User: The target is the putative ABC transporter ATP-binding protein YxlF from Eubacteriales.

Target sequence: MSSEAILRFENISKNINRTEILKNINFEVERGEVVGIIGKNGSGKTTLLKLASGLSYPTKGEIYFFDKKLEPGFVGRLPQNIGVLIETPSFISNLSGFDNLYYLSKIRNIISKDDITEIIEKVGLDSNNKNPFKTYSLGMKQRLGIAQAIMENPDLILFDEPTNALDDTGVEIFANIISEYKQKGKSFILVSHNMDEIKLFCDKVYKIDNYTLKLQDKI

Starting minibinder: MTKKEIIKALKVLEDEGIKKFDKYVKEYKEKEAKGEIEFNMRDAYGSVNDNEPRAWIAVEELEAEL

In silico complex, binder last:
């Protein structure tokens, strides 16, 4: 079998202040796979994404990214080829969308201004819009977050309710992005409450319930 | 674009991250002092989201190069 896991959780548990959030989680994402995560609000979906991105520390177990142990937080440096949109996007309020992406791109310095223009247009924003981020509607803020998550062509993309603030046009744009990046061999974890989107995009689906993750038989 | 200009911009996100971290630590240490919880400093690092920790790390590295 030549399929390789890009991300693997081994016996992961997460407690916060003795409160159990996740218990003995084992799962993997294969290269080119779109994995859906469903569950009630407060079931640990965001915590699972933060663990997968290195933004949170597991209480027990190990996470592997490209067969290397993921070192979370400030100690291990955050992985640079994982794109994330988790919770509300954090950007510089007084800068334009373009300038936000430009300054963030200088951390790795691997994309051009033309690449940033292209990605802003891809998510349905106006790359010439010089208005500050603070003036953006929630849908525009979400689109900029999607752009930031994908602009450096990561191998794994983590989306927390990416369509929640989007109108029908925005959802269609998002669907095209998923299809395009999946065709390029990119992998996703998608957290969503929209079962039509889950059925459309995901190769497999897990449900978080009772602190555990269970593969769903019917997608 | 100079390193100083990049640092100035990214410090806005770093400062937001520092605020979130300090708020979490203060709130949870107060609860620990009341005996309500057992505080774990590593959980405070999870209070910072997405771009803030990237900016925080990048600013430290860029400043070290000056």

Every structure and binding outcome here is computed, and none is measured.

The first trial is p.Ala58Ser, in the binder's third helix. True or false: it is predicted to bind less well than the starting design, our incumbent.

Model: The incumbent has no reliable pose, so Ala58's contacts are unknown. True, predicted binding is weaker. Serine is more polar and less helix-friendly than alanine, but the variant's pose is also uncertain, so no contact explains the loss.

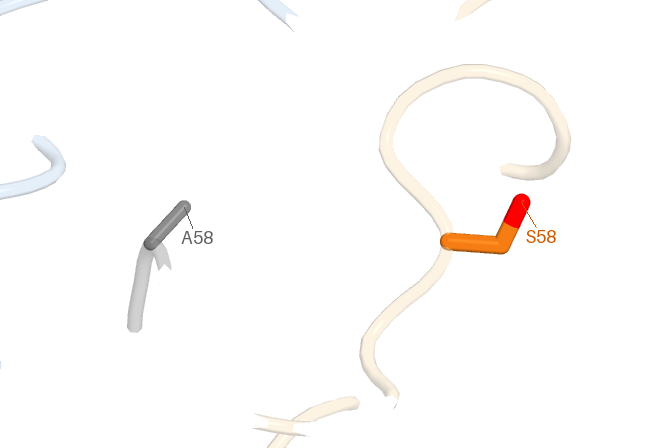
The p.Ala58Ser site, with the old binder laid onto the new pose, the old side chain gray and the new orange; target residues, otherwise blue, are too distant to appear. These views use one predicted model apiece and draw its polar contacts as dashes; only those that persist from model to model count as bonds in the text.

User: Would p.Ala9Phe, in the first helix, be preferred over the incumbent?

Model: Ala9 has no assignable partners. No, the predictions prefer the incumbent. The large aromatic ring leaves the placement unresolved, and the cause is unclear.

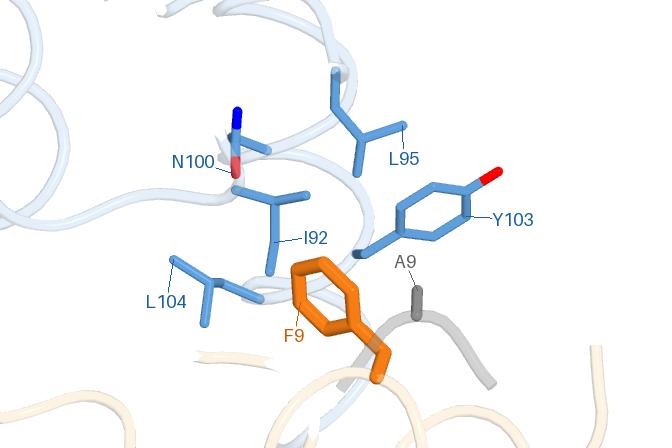
The p.Ala9Phe site with target Ile92, Leu95, Asn100, Tyr103 and Leu104.

User: My colleague thinks p.Asp43Glu, in the second helix, lowers predicted binding. Is that so?

Model: What Asp43 touches is uncertain. Yes, the prediction agrees with your colleague. Glutamate keeps the charge and reaches one carbon farther, but there is no dependable pose to show why that matters.

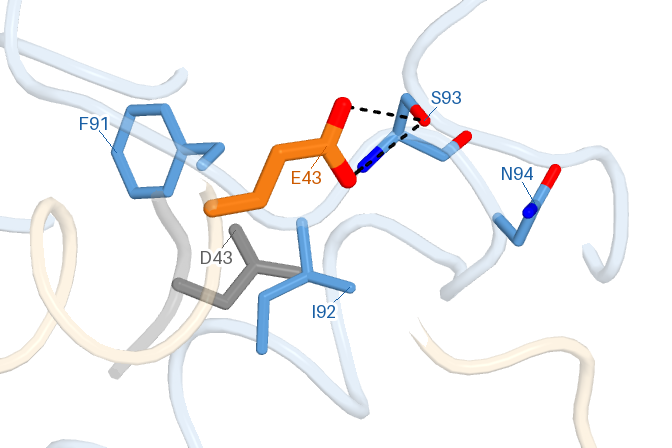
The p.Asp43Glu site, old binder overlaid on the new pose, with target Phe91, Ile92, Ser93 and Asn94.

User: Could p.Arg54Leu, in the third helix, cost the binder some grip?

Model: Arg54 cannot be placed against the target with confidence. Yes, the modelled grip loosens. Leucine gives up a positive charge and hydrogen-bond donors, though the variant's docking is too doubtful to blame either.

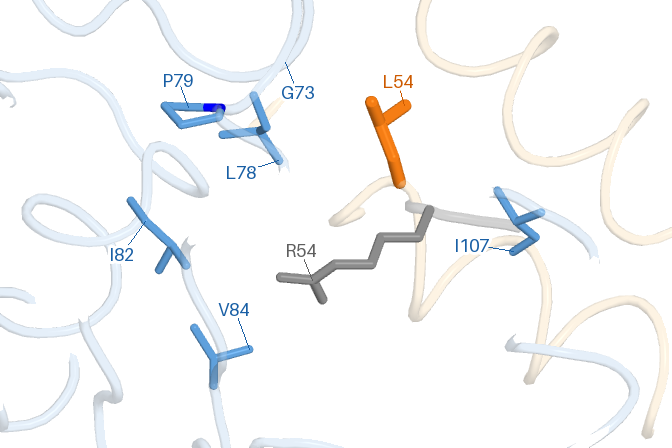
The p.Arg54Leu site with target residues including Leu78, Pro79 and Ile82.

User: True or false: p.Val12Trp, in the first helix, weakens predicted binding.

Model: Val12's partners are undetermined. True, the variant is expected to bind less well. Tryptophan is much bulkier, but no trustworthy pose shows whether crowding is responsible.

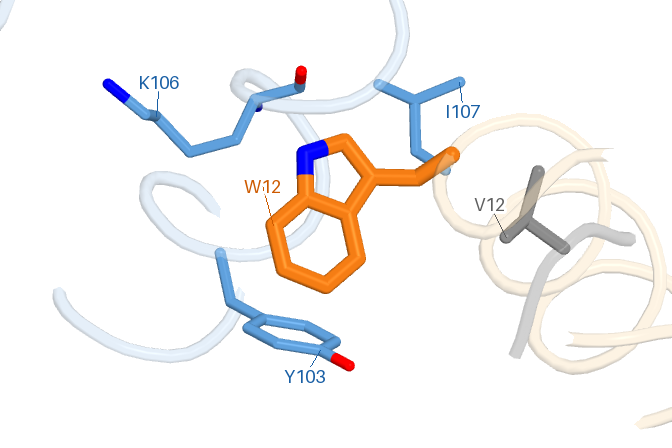
The p.Val12Trp site, old binder overlaid on the new pose, with target Tyr103, Lys106 and Ile107.

User: Would p.Lys20Glu, also in the first helix, be the better choice for engaging the target?

Model: No contacts can be read for Lys20. No, the incumbent is predicted to bind better. The charge is reversed and the pose stays unsettled, leaving the reason open.

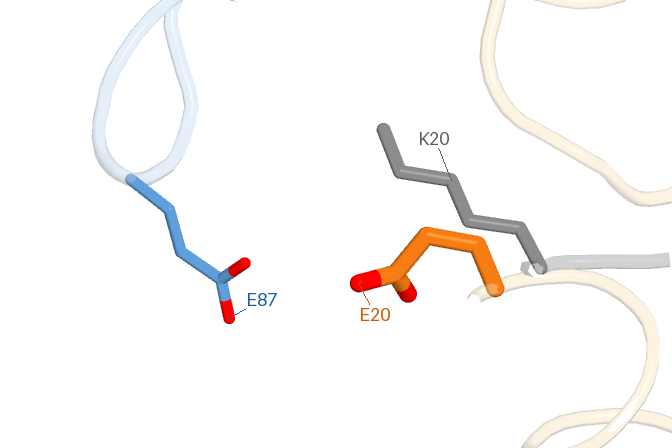
The p.Lys20Glu site, old binder overlaid on the new pose, with target Glu87.

User: My colleague expects poorer binding from p.Ile6Asn, early in the first helix. What is your opinion?

Model: Ile6 has no established neighbours on the target. Computed binding does fall, so the starting design remains the incumbent. Asparagine is polar and a poorer helix former, which might matter, but the bound arrangement remains unknown.

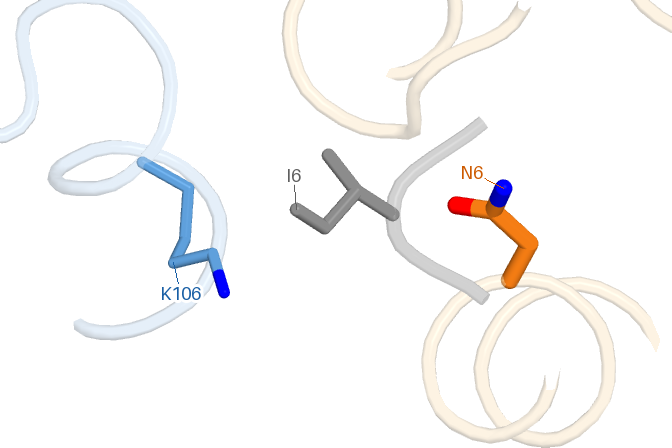
The p.Ile6Asn site with target Lys106.

User: Could p.Ile18Lys, in the first helix, loosen the binder's hold?

Model: Ile18's contacts are likewise unknown. No, the predicted hold tightens greatly, and this variant becomes the incumbent. The binder now takes a defined pose, yet Lys18 makes no lasting target contact, so direct contacts do not explain the gain. Replacing a hydrophobic side chain with a charged one may favor the binder's fold or discourage competing ways of docking.

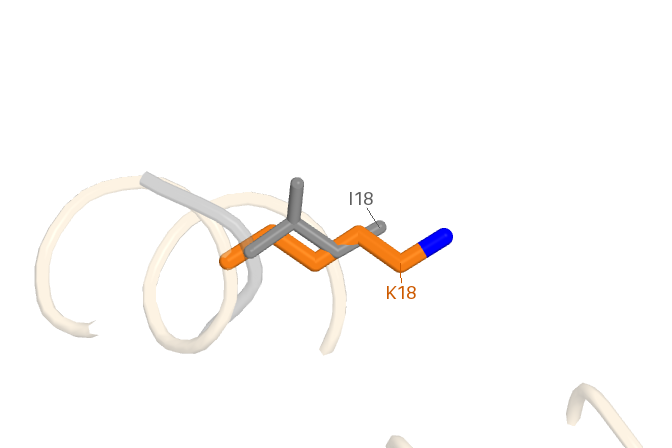
The p.Ile18Lys site, with no target residue near enough to draw.

User: True or false: with p.Tyr28His, later in the first helix, predicted binding falls below that of the new incumbent.

Model: Tyr28 rests against target Asn17. False, predicted binding improves, and the mutation joins Lys18 in the incumbent. His28 hydrogen-bonds to Asn17. Its smaller ring, with nitrogens that can donate or accept, probably suits that amide better.

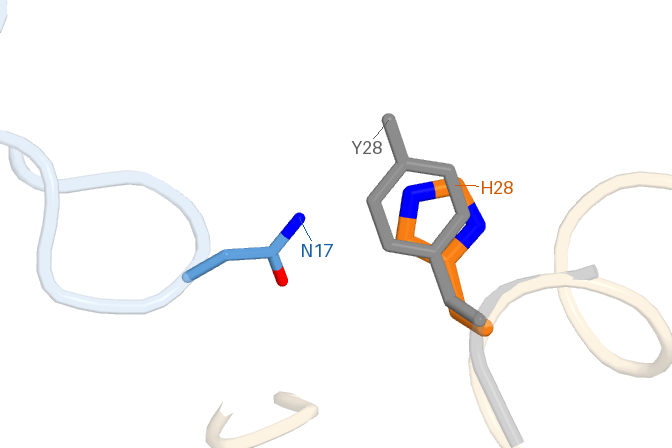
The p.Tyr28His site with target Asn17.

User: Would p.Arg42Phe, in the second helix, be favored over the incumbent?

Model: Arg42 lies against target Tyr57. No, the incumbent has the better computed binding. Phe42 finds no steady partner, and binder Tyr45 also loses touch with Tyr57. A long, flexible arginine may reach that ring where a rigid phenylalanine cannot.

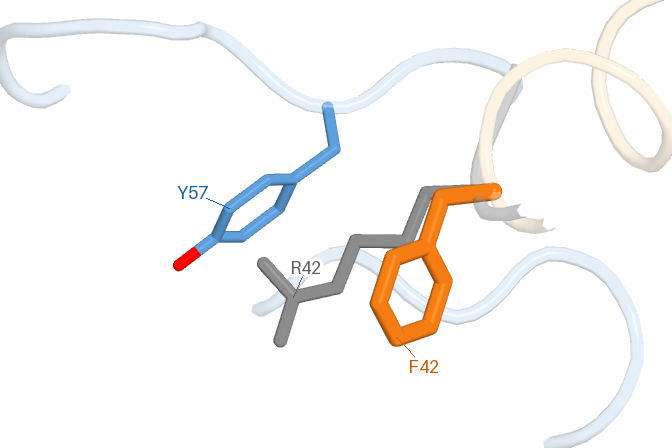
The p.Arg42Phe site with target Tyr57.

User: Is p.Ala55Phe, in the third helix, expected to bind more poorly, as my colleague suspects?

Model: Ala55 only grazes target Ile107. Yes, predicted binding is far poorer, and the binder no longer has a credible pose. The likely reason is that this position has room for a methyl group but not a ring.

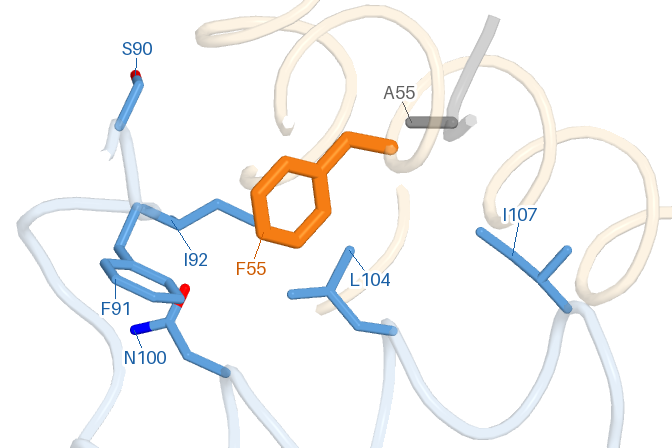
The p.Ala55Phe site with target residues including Phe91, Leu104 and Ile107.

User: Could p.Leu13Phe, in the first helix, sacrifice some grip?

Model: Leu13 nestles against target Ser90, Phe91 and Ile92. Yes, the modelled grip slackens. Phe13 keeps Ile92 but otherwise shifts to target Asn100, Tyr103 and Leu104. Binder Lys20 gains a hydrogen bond to target Ser90, while binder Met1 and Leu10 lose target Tyr103 and His28 loses its bond to target Asn17. The larger ring seems to displace the helix, disturbing contacts along its length.

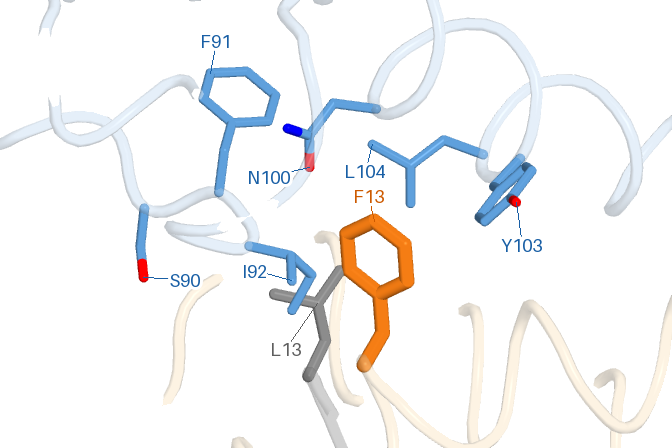
The p.Leu13Phe site with target Ser90, Phe91, Ile92, Asn100, Tyr103 and Leu104.

User: True or false: p.Tyr45Trp, in the second helix, reduces predicted binding.

Model: Tyr45 contacts target Tyr57 and Phe74. False, predicted binding is about the same, and the incumbent stays. Trp45 keeps both partners, while binder Val48 loses target Phe74 and binder Arg54 loses target Leu78. Either aromatic apparently serves, with no net benefit from extra size.

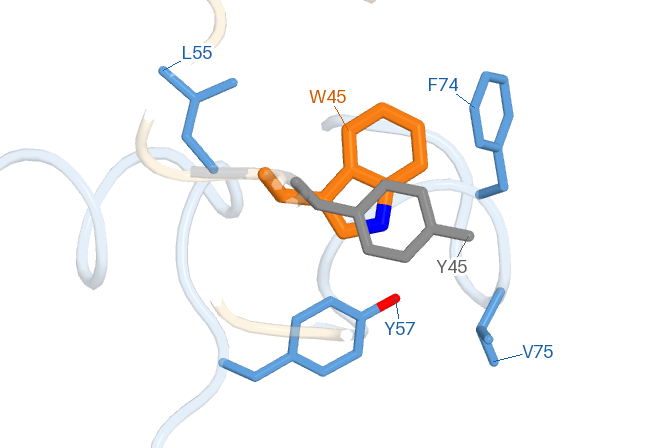
The p.Tyr45Trp site with target Leu55, Tyr57, Phe74 and Val75.

User: Would p.Pro53Met, in the third helix, be preferred for engaging the target?

Model: Pro53 sits against target Leu55 and Phe74. Yes, the variant is predicted to bind better and becomes the incumbent. Met53 keeps both partners and adds target Gly73 and Leu78. Binder Leu13 gains target Leu104, and binder Ile57 gains target Arg77. In exchange, binder Tyr45 and Val48 lose target Tyr57 and Phe74 respectively, and binder Arg54 loses its hydrogen bond to the backbone of target Ile82. Flexible methionine probably fills this hydrophobic patch well enough to outweigh those losses.

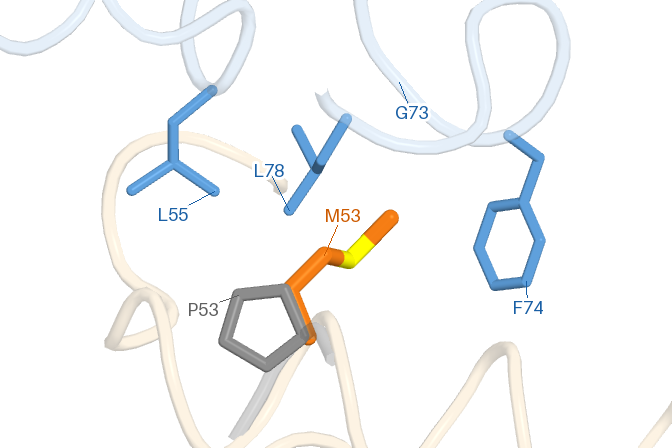
The p.Pro53Met site with target Leu55, Gly73, Phe74 and Leu78.

User: My colleague thinks p.Asn49Trp, in the loop before the third helix, weakens predicted binding. Do you agree?

Model: Asn49 hydrogen-bonds to the backbone of target Thr88 and touches target Ser90. Yes, predicted binding weakens, so the incumbent stands. Trp49 still meets Ser90 but loses the hydrogen bond, and binder Met53 loses target Gly73. A compact amide seems better shaped for this stretch of backbone.

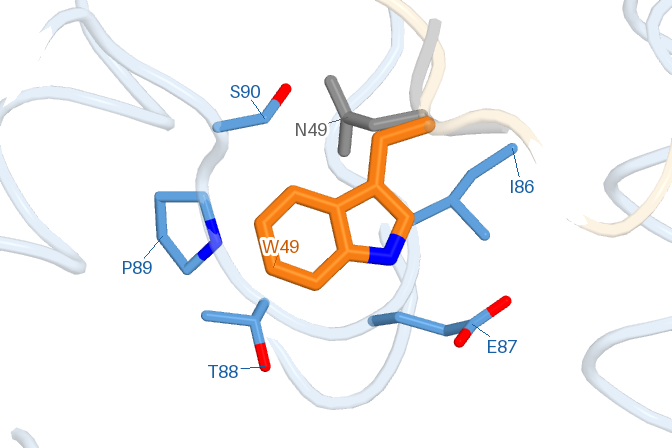
The p.Asn49Trp site with target Ile86, Glu87, Thr88, Pro89 and Ser90.

User: Which design comes out best, and what does this target want from a binder?

Model: The best carries p.Ile18Lys, p.Tyr28His and p.Pro53Met. It is predicted to bind far better than the start, with a confidently modelled interface.

Its sequence: MTKKEIIKALKVLEDEGKKKFDKYVKEHKEKEAKGEIEFNMRDAYGSVNDNEMRAWIAVEELEAEL

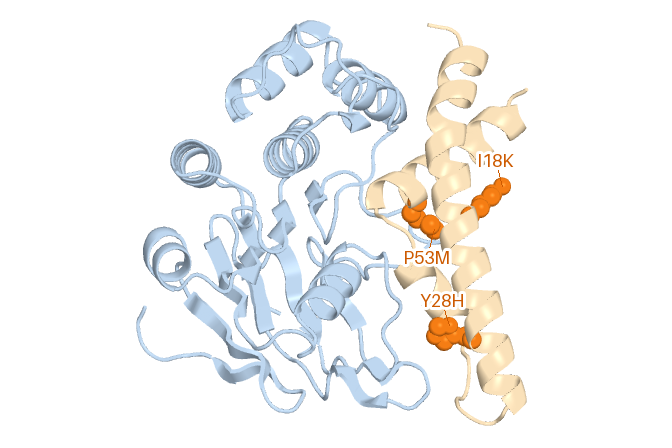
The final complex, target pale blue and binder pale orange, with side chains that differ from the start as orange spheres.

The predictions favor well-fitted hydrophobic side chains on two patches. Binder Ala9, Leu10, Val12 and Leu13 cover the one formed by target Phe91, Ile92, Tyr103, Leu104 and Ile107. Binder Tyr45, Met53, Trp56 and Ile57 gather around target Phe74, where methionine is preferred to proline at 53 and either tyrosine or tryptophan serves at 45.

Polar partners complete the modelled interface. The favored binder residues are histidine at 28 for target Asn17, arginine at 42 for target Tyr57, and asparagine at 49 for the backbone of target Thr88. Binder Asn51 and Glu52 hydrogen-bond to target Ser90, and binder Glu38, Asp43 and Glu61 form salt bridges with target Arg18, Lys14 and Arg77 respectively, though no trial isolates the value of those bonds. Lysine is strongly favored over isoleucine at binder position 18 despite lacking a steady target partner.

The predictions argue against phenylalanine at binder positions 13, 42 and especially 55, and against tryptophan at 49. They also favor keeping Ile6, Ala9, Val12, Lys20, Asp43, Arg54 and Ala58, although each faces only one alternative, in a binder whose pose is uncertain. None of the mutations to phenylalanine or tryptophan improves predicted binding, so fit appears to matter more here than bulk.